The binder covers a surface of bacterial 50S ribosomal protein L30 where an exposed strand edge runs beside a helical patch bearing tyrosines, with lysines and arginines around the rim. A 94-residue minibinder meets this surface with its first helix, its first strand and the loop between them.

Target sequence: MAQQQHKYFEVKLVRSGLGRQQSQRKTLEGLGLTRVGRVRYFKDTPPIRGMLYKVGYLLQVTARAGEKPPSARDKARPRRGDR

Starting binder: DEETTRLLFGRLIDRLLNSPESFDRLSILIEEEDDNTLTITAEIGRRNKENEDEDEDDESYLSRVKRVTVTVDKKDITDEFIERIAKKAVRALQ

Modelled complex:
């Protein structure tokens, strides 16, 4: 069995994307990071790395060894709702 | 140019993610101190060297945490600067 550990990213939006270029905002939307404080998990893949590199200065990126936990889509997305 | 600055930060993240052969956690945070100044924090957690039979998978083994914090002007970010931060963070894991 390979000794290469599976890695995954825990990604938290810590700064607002408002006022940033549209391509950066689209990247955040693609990551599902639409509100500050939101946390998402991703497998370590080249497309995901590319997205993180584009907006990394707005994020707290944590790489962890092991299997990726269920995606944020598996958790019911909490809504502030009502507006 | 902000696109250049953004790409340089992506290189920093890439360097740190690929640096140590093993880590249990690597966290990268960038904070804005003012309009032109950023603070970059990298934290690396490793398992305890005495990690034998007891807790290879437990979070308690993250007692070896190293943190590197650097404040930089956006205009001063260069490949050389990012290499130095990445090397500093990697050495902190040693």
């Amino acid at each position: 069995m390979a000794q290469q550990q599976h890695k995954y990213f825990e990604v938290k939006l810590v700064r607002s994307g408002l006022g940033r270029q549209q391509s950066q905002r689209k990247t955040l939307e693609g990551l599902g990071l639409t509100r500050v404080g939101r946390v998402r998990y991703f497998k370590d893949t080249p497309p995901i790395r590319g997205m993180l590199y584009k907006v990394g200065y707005l994020l707290q990126v944590t790489a962890r060894a092991g299997e990726k936990p269920p995606s944020a889509r598996d958790k019911a997305r909490p809504r502030r709702g009502d507006r | 140019d902000e696109e250049t600055t953004r790409l340089l930060f992506g290189r920093l993240i890439d360097r740190l993610l690929n640096s140590p052969e093993s880590f249990d956690r690597l966290s990268i945070l960038i904070e804005e101190e003012d309009d032109n100044t950023l603070t970059i924090t990298a934290e690396i957690g490793r398992r305890n060297k005495e990690n034998e039979d007891e807790d290879e998978d437990d979070e308690s083994y993250l007692s070896r945490v190293k943190r590197v914090t650097v404040t930089v002007d956006k205009k001063d970010i260069t490949d050389e600067f990012i290499e130095r931060i990445a090397k500093k963070a990697v050495r902190a894991l040693q």

All structures and outcomes here are computed predictions, not laboratory measurements. Each step mutates the baseline, meaning the best design so far, and is compared with it.

## Step 1: Charge reversal

What happens on changing Asp24 to Lys, at the start of the binder's first strand?

Result: The mutation is predicted to weaken binding greatly. Asp24 forms a backbone hydrogen bond with target Ala65, but with lysine the binder cannot be placed reliably. Lysine has the same backbone groups, so the trouble may be its positive charge near a basic surface. The baseline stays.

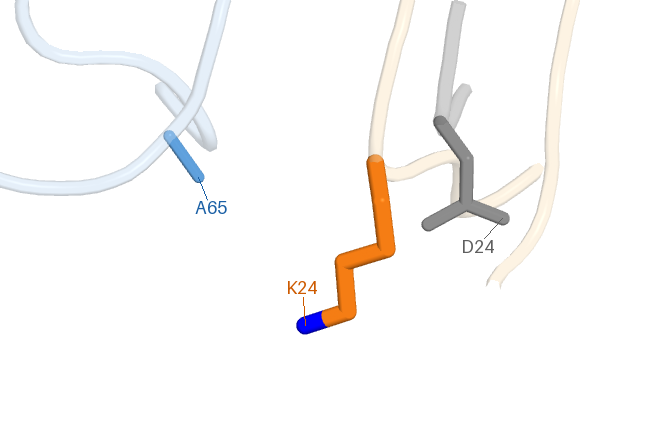
Binder Asp24 to Lys beside target Ala65, with the old side chain in gray, the new one in orange and the target in blue. Here and below, any dashes link polar atoms that lie close in one sampled model; only those that persist from model to model count as bonds in the text.

## Step 2: A polar ring in the strand

Further along that strand, what does changing Leu26 to His do?

Result: This design is expected to be a much weaker binder, and it is dropped. Leu26 pairs with the backbone of target Ala63, whereas the histidine version has no dependable bound arrangement. A polar ring may be a poor substitute for a hydrophobic side chain here.

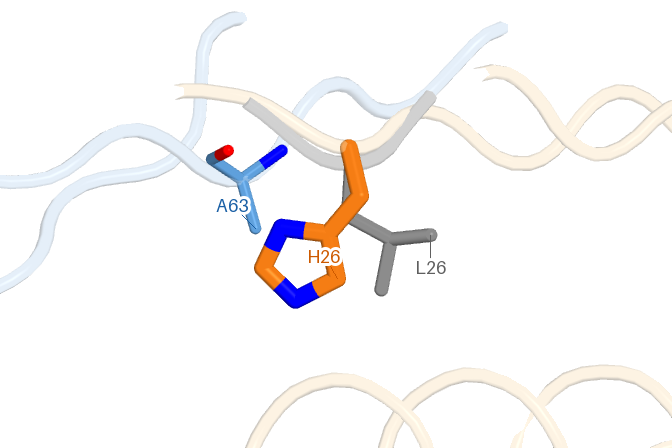
Binder Leu26 to His beside target Ala63.

## Step 3: A neutral side chain in the helix

How does the binder respond to changing Arg6 to Gln in its first helix?

Result: The mutation is predicted to strengthen binding. Arginine lies against target Gln24, Lys54 and Tyr57. Glutamine stays against Lys54 and Tyr57 and hydrogen bonds to Gln24. Nearby, binder Thr5 now meets target Tyr57, and binder Phe9 meets target Val61. Removing a long, positive side chain from beside a lysine plausibly lets the helix settle in. Gln6 joins the baseline.

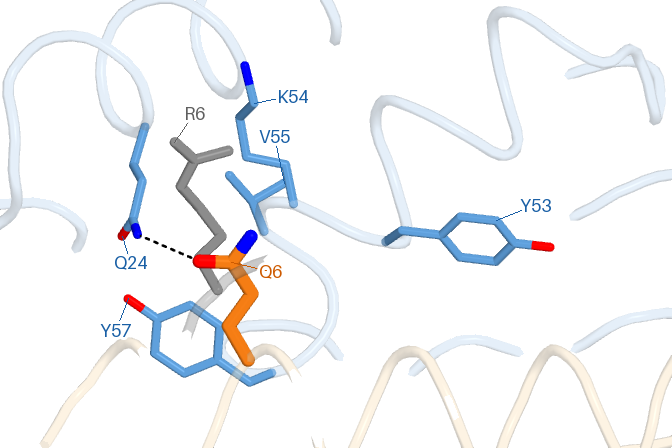
Binder Arg6 to Gln among target Gln24, Tyr53, Lys54 and Tyr57.

## Step 4: Helix, loop and strand together

What comes of changing binder Glu2 to Asp, Gly10 to Ala, Pro20 to Met and Arg25 to Ser?

Result: The combination is predicted to improve binding. In the helix, Asp2 keeps the salt bridge to target Arg20 and adds contact with target Tyr57, while Ala10 rests on target Tyr53, which glycine only grazed. Loop position 20 has no lasting contact either way.

In the strand, Ser25 gives up most of arginine's contact with target Thr62 but removes a positive charge near target Arg64. Less repulsion and a snugger helix could both help, though no mutation can be credited alone. All four are carried forward.

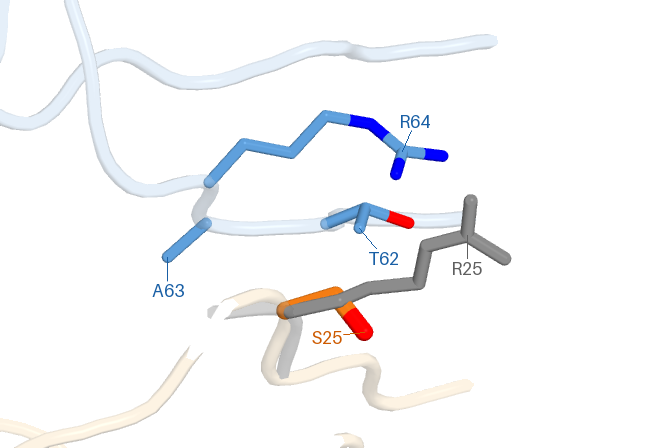
Binder Arg25 to Ser beside target Thr62, Ala63 and Arg64.

## Step 5: A shorter hydrophobic side chain

Does changing Leu26 to Val in the binder's strand matter?

Result: The valine version is expected to be a weaker binder. The backbone bond to target Ala63 survives, but Ile13 in the binder's helix loses contact with target Val61. Taken with the histidine result, this suggests that leucine's length and hydrophobicity help hold helix and strand in position. Leu26 stays.

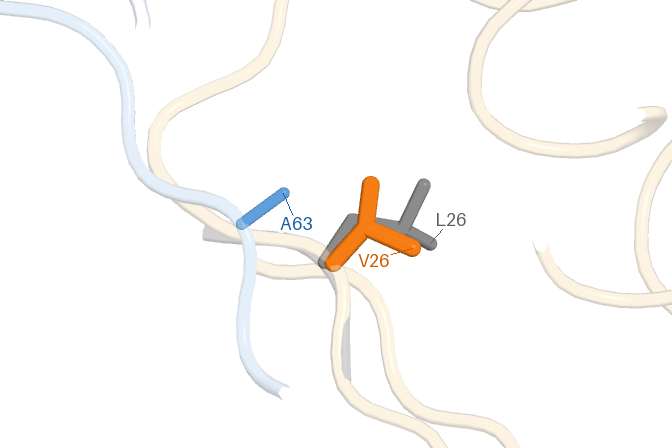
Binder Leu26 to Val beside target Ala63.

## Step 6: Three rings and an alanine

What follows from changing binder Asp2 to His, Gln6 to Ala, Glu31 to Tyr and Glu32 to Phe?

Result: Together they are predicted to impair binding, and none is kept. His2 still touches target Arg20 and Tyr57, but a hydrogen bond replaces the salt bridge. Ala6 retains target Tyr57 and loses Lys54. In the strand, both glutamates only brush target Arg15; Tyr31 makes no stable contact, while Phe32 lies against target Arg15 and Tyr57. The losses in the helix may outweigh that added packing.

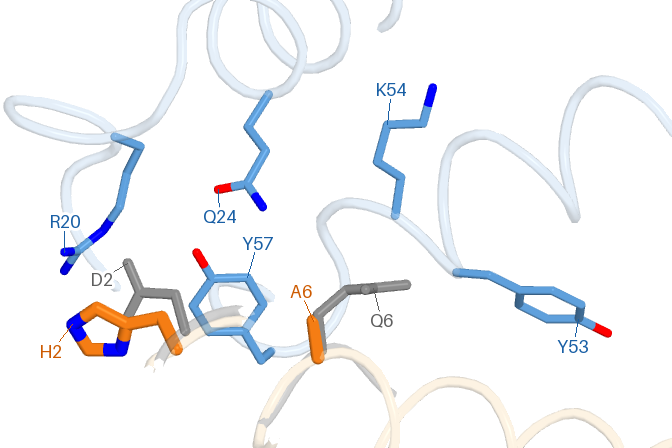
Binder Gln6 to Ala and Asp2 to His near target Arg20, Gln24, Lys54 and Tyr57.

## Step 7: Moving a branch

What is the effect of changing Ile28 to Leu in the binder's strand?

Result: Predicted binding is about the same. The backbone bond to target Val61 holds. Binder Ile13 loses contact with that valine, and binder Ser27 loses its hydrogen bond to target Thr62. The Ile13 contact also disappears in step 5, so its loss alone probably does not explain that outcome. The baseline keeps Ile28.

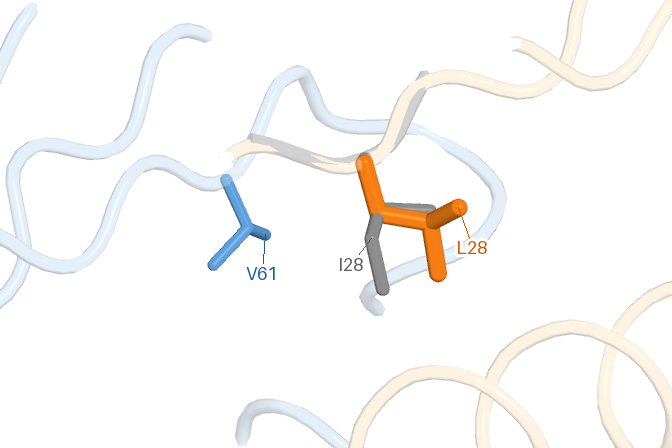
Binder Ile28 to Leu beside target Val61.

## Step 8: An amide in the loop

In the loop joining the binder's helix and strand, what does changing Phe23 to Gln do?

Result: It is predicted to weaken binding. The phenyl ring sits against target Lys7 and Ala63, while glutamine only skims target Ala65. Binder Ser22 picks up contact with target Gln5, but binder Asp24 loses its backbone bond to Ala65. The ring may anchor this end of the strand, and it is retained.

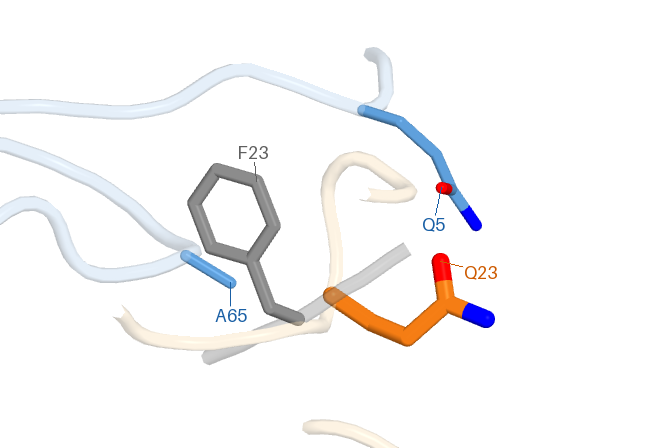
Binder Phe23 to Gln near target Gln5 and Ala65, with the old binder superimposed on the new pose.

## Step 9: Proline at position 56

What about changing Glu56 to Pro, in an acidic loop of the binder?

Result: Binding is expected to be essentially unchanged. Neither residue engages the target consistently, which probably explains the indifference. Glu56 remains.

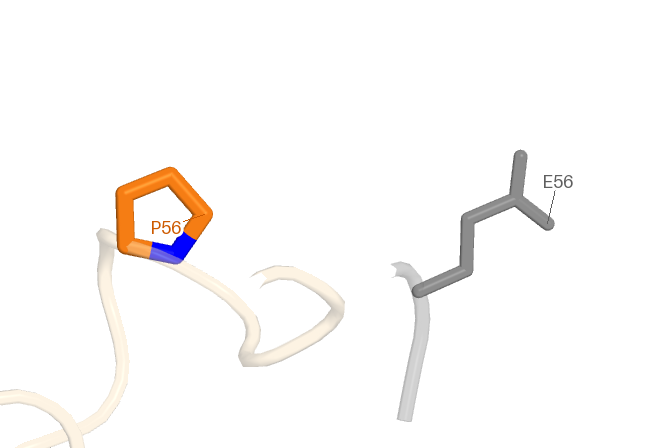
Binder Glu56 to Pro, with the old binder superimposed on the new pose and no target residue close enough to draw.

## Step 10: Proline at position 35

Does changing Asp35 to Pro, in the loop after the binder's first strand, make a difference?

Result: No real change in binding is predicted. Proline restricts the backbone, but this position has no persistent target contact before or after. The mutation is not adopted.

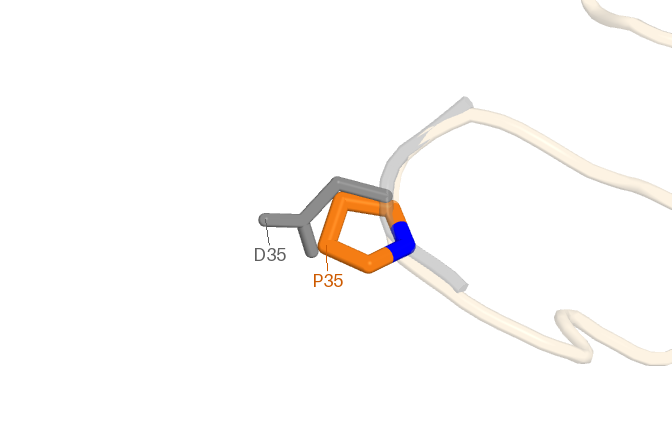
Binder Asp35 to Pro, with no target residue near enough to show.

## Step 11: A ring at position 63

How does changing Ser63 to Tyr in a binder loop play out?

Result: The design is expected to bind about as well as the baseline. Like serine, the larger tyrosine finds no steady partner on the target, so Ser63 stays.

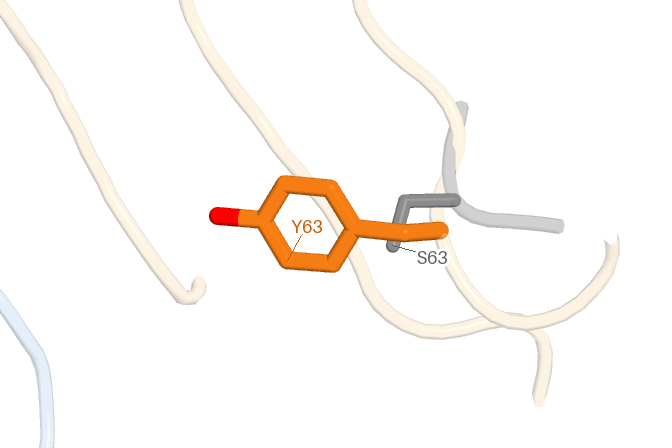
Binder Ser63 to Tyr, with no target residue within drawing range.

## Step 12: A branched side chain in the loop

What happens on changing binder Phe23 to Ile?

Result: The mutation is predicted to impair binding and is set aside. Isoleucine loses the packing against target Lys7 and Ala63 and, like glutamine, makes only glancing contact with target Ala65. Hydrophobicity alone seems insufficient without the ring's reach or flat shape.

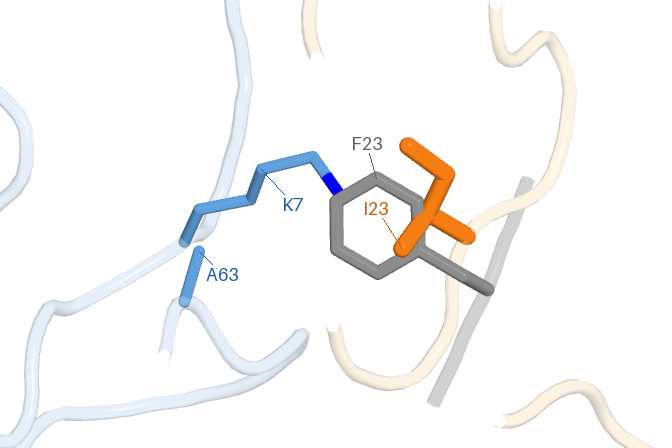
Binder Phe23 to Ile beside target Lys7 and Ala63.

## Step 13: Adding a hydroxyl

And what does changing binder Phe23 to Tyr do?

Result: Predicted binding holds roughly level. Tyrosine lies against target Lys7 and Ala63 as phenylalanine does, supporting the idea that the aromatic ring is what counts. The hydroxyl brings no evident gain, and the baseline keeps Phe23.

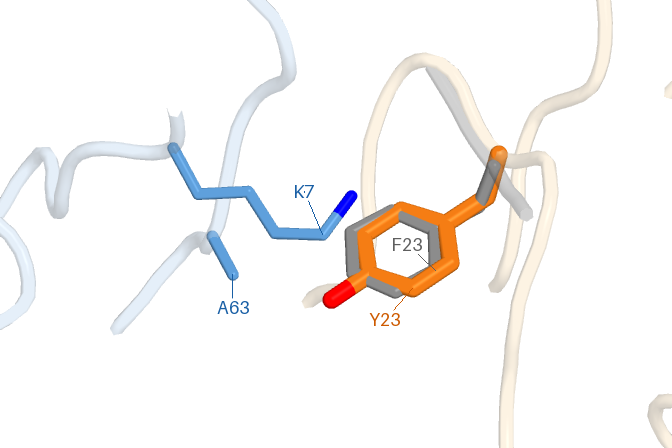
Binder Phe23 to Tyr beside target Lys7 and Ala63.

## Step 14: A longer acid

How does the binder fare on changing Asp24 to Glu?

Result: It is expected to be a comparable binder. The backbone bond to target Ala65 persists. Set beside the lysine result, this suggests that charge matters more here than exact length. Asp24 remains.

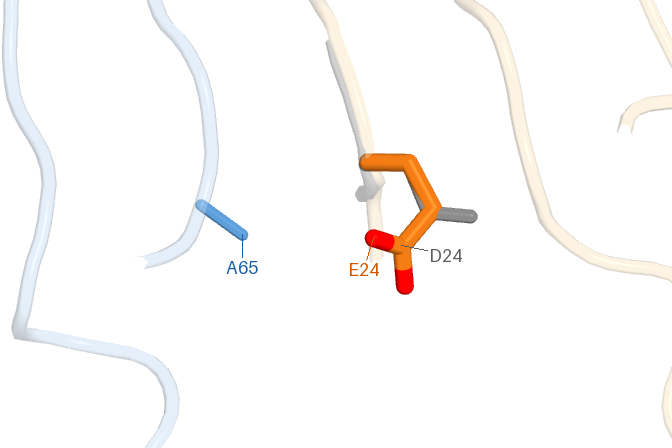
Binder Asp24 to Glu beside target Ala65.

## Step 15: The helix end and the strand

What is the combined effect of changing binder Leu17 to Tyr, Asn18 to Leu, Asp24 to His and Glu32 to Asp?

Result: The set is predicted to weaken binding sharply and is discarded. Leu17 nestles against target Phe9 and Arg49. Tyr17 loses Phe9, keeps Arg49 and reaches target Lys7, Ala63 and Asp44, hydrogen bonding to the last. Positions 18 and 32 still only graze target Arg49 and Arg15, respectively, and His24 keeps the backbone bond to target Ala65.

The contacts do not clearly explain so large a drop. Losing leucine's fit or the negative charge at position 24 could contribute.

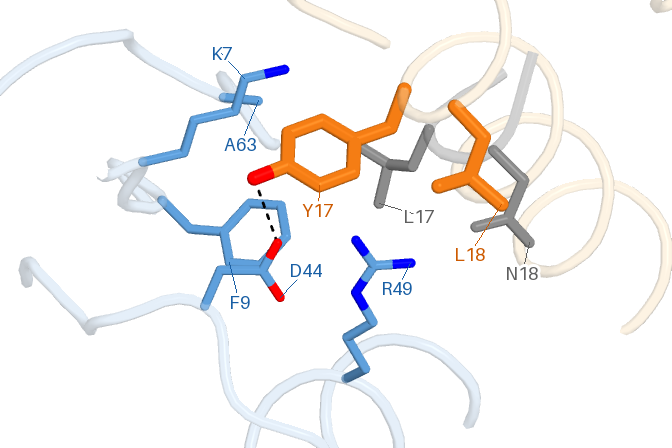
Binder Leu17 to Tyr and Asn18 to Leu among target Lys7, Phe9, Asp44, Arg49 and Ala63.

## Step 16: More hydrophobic side chains

What comes of changing binder Ala10 to Phe, Leu17 to Phe, Glu21 to Val and Ser22 to Ala?

Result: This design is expected to be a far weaker binder. Phe10 touches target Tyr53 as alanine did, but binder Asp14 loses both its hydrogen bond and its packing with that tyrosine. Phe17 keeps target Phe9 and trades Arg49 for Val61 and Ala63. In the loop, position 21 still just brushes target Gln5, and position 22 stays unengaged.

Binder Gln6 gains a hydrogen bond to the backbone of target Lys54, and binder Ser25 gains contact with target Arg64, apparently without making up the loss. The bulky rings may disturb how the helix sits, though neither is tested alone. The baseline stands.

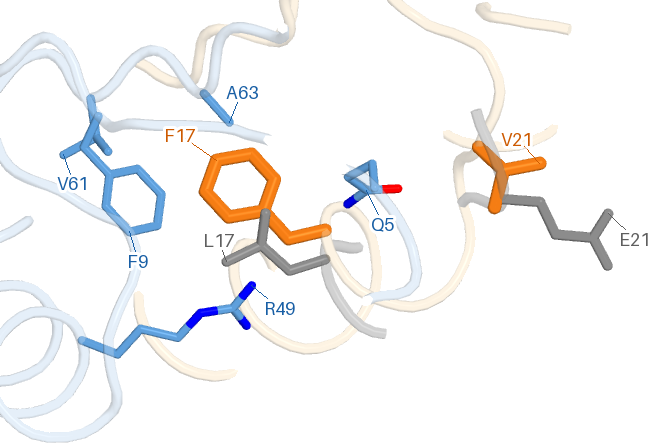
Binder Leu17 to Phe and Glu21 to Val among target Gln5, Phe9, Arg49, Val61 and Ala63.

## What this target wants

The best design is the one from step 4, which is predicted to bind far more strongly than the start. It carries Glu2 to Asp, Arg6 to Gln, Gly10 to Ala, Pro20 to Met and Arg25 to Ser.

Final binder: DDETTQLLFARLIDRLLNSMESFDSLSILIEEEDDNTLTITAEIGRRNKENEDEDEDDESYLSRVKRVTVTVDKKDITDEFIERIAKKAVRALQ

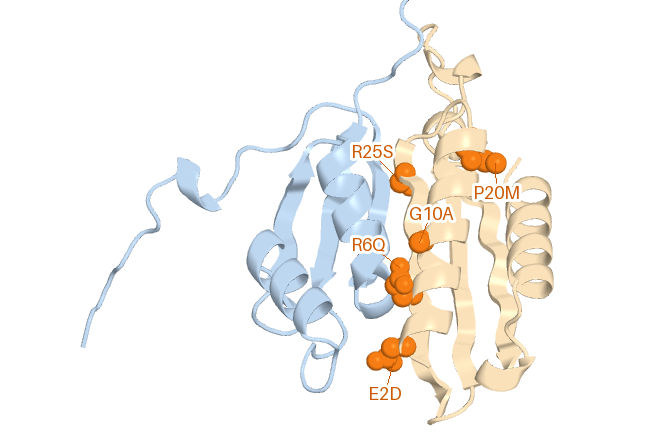
The whole final complex, with the target in pale blue, the binder in pale orange and side chains that differ from the start as orange spheres.

The predictions favor a strand that pairs with the target's edge, joining the backbones of binder positions 24, 26 and 28 to target Ala65, Ala63 and Val61. They prefer an acid at 24 and leucine at 26, and accept isoleucine or leucine at 28. Just before the strand, they call for an aromatic ring at 23 to lie against target Lys7 and Ala63.

In the favored helix, binder Asp2 pairs with target Arg20, neutral Gln6 sits beside target Lys54, and binder Thr5 and Phe9 cover target Tyr57. Binder Ala10, Ile13 and Asp14 surround target Tyr53, and Leu17 meets target Phe9 and Arg49. Of these binder positions, only 6 is tested alone.

The models argue against positive charge at binder positions 6 and 24, a shorter or polar residue at 26, and losing the ring at 23. More tentatively, they disfavor arginine at 25 and bulky rings at 10 and 17. Mutations in loops away from the interface bring no predicted gain.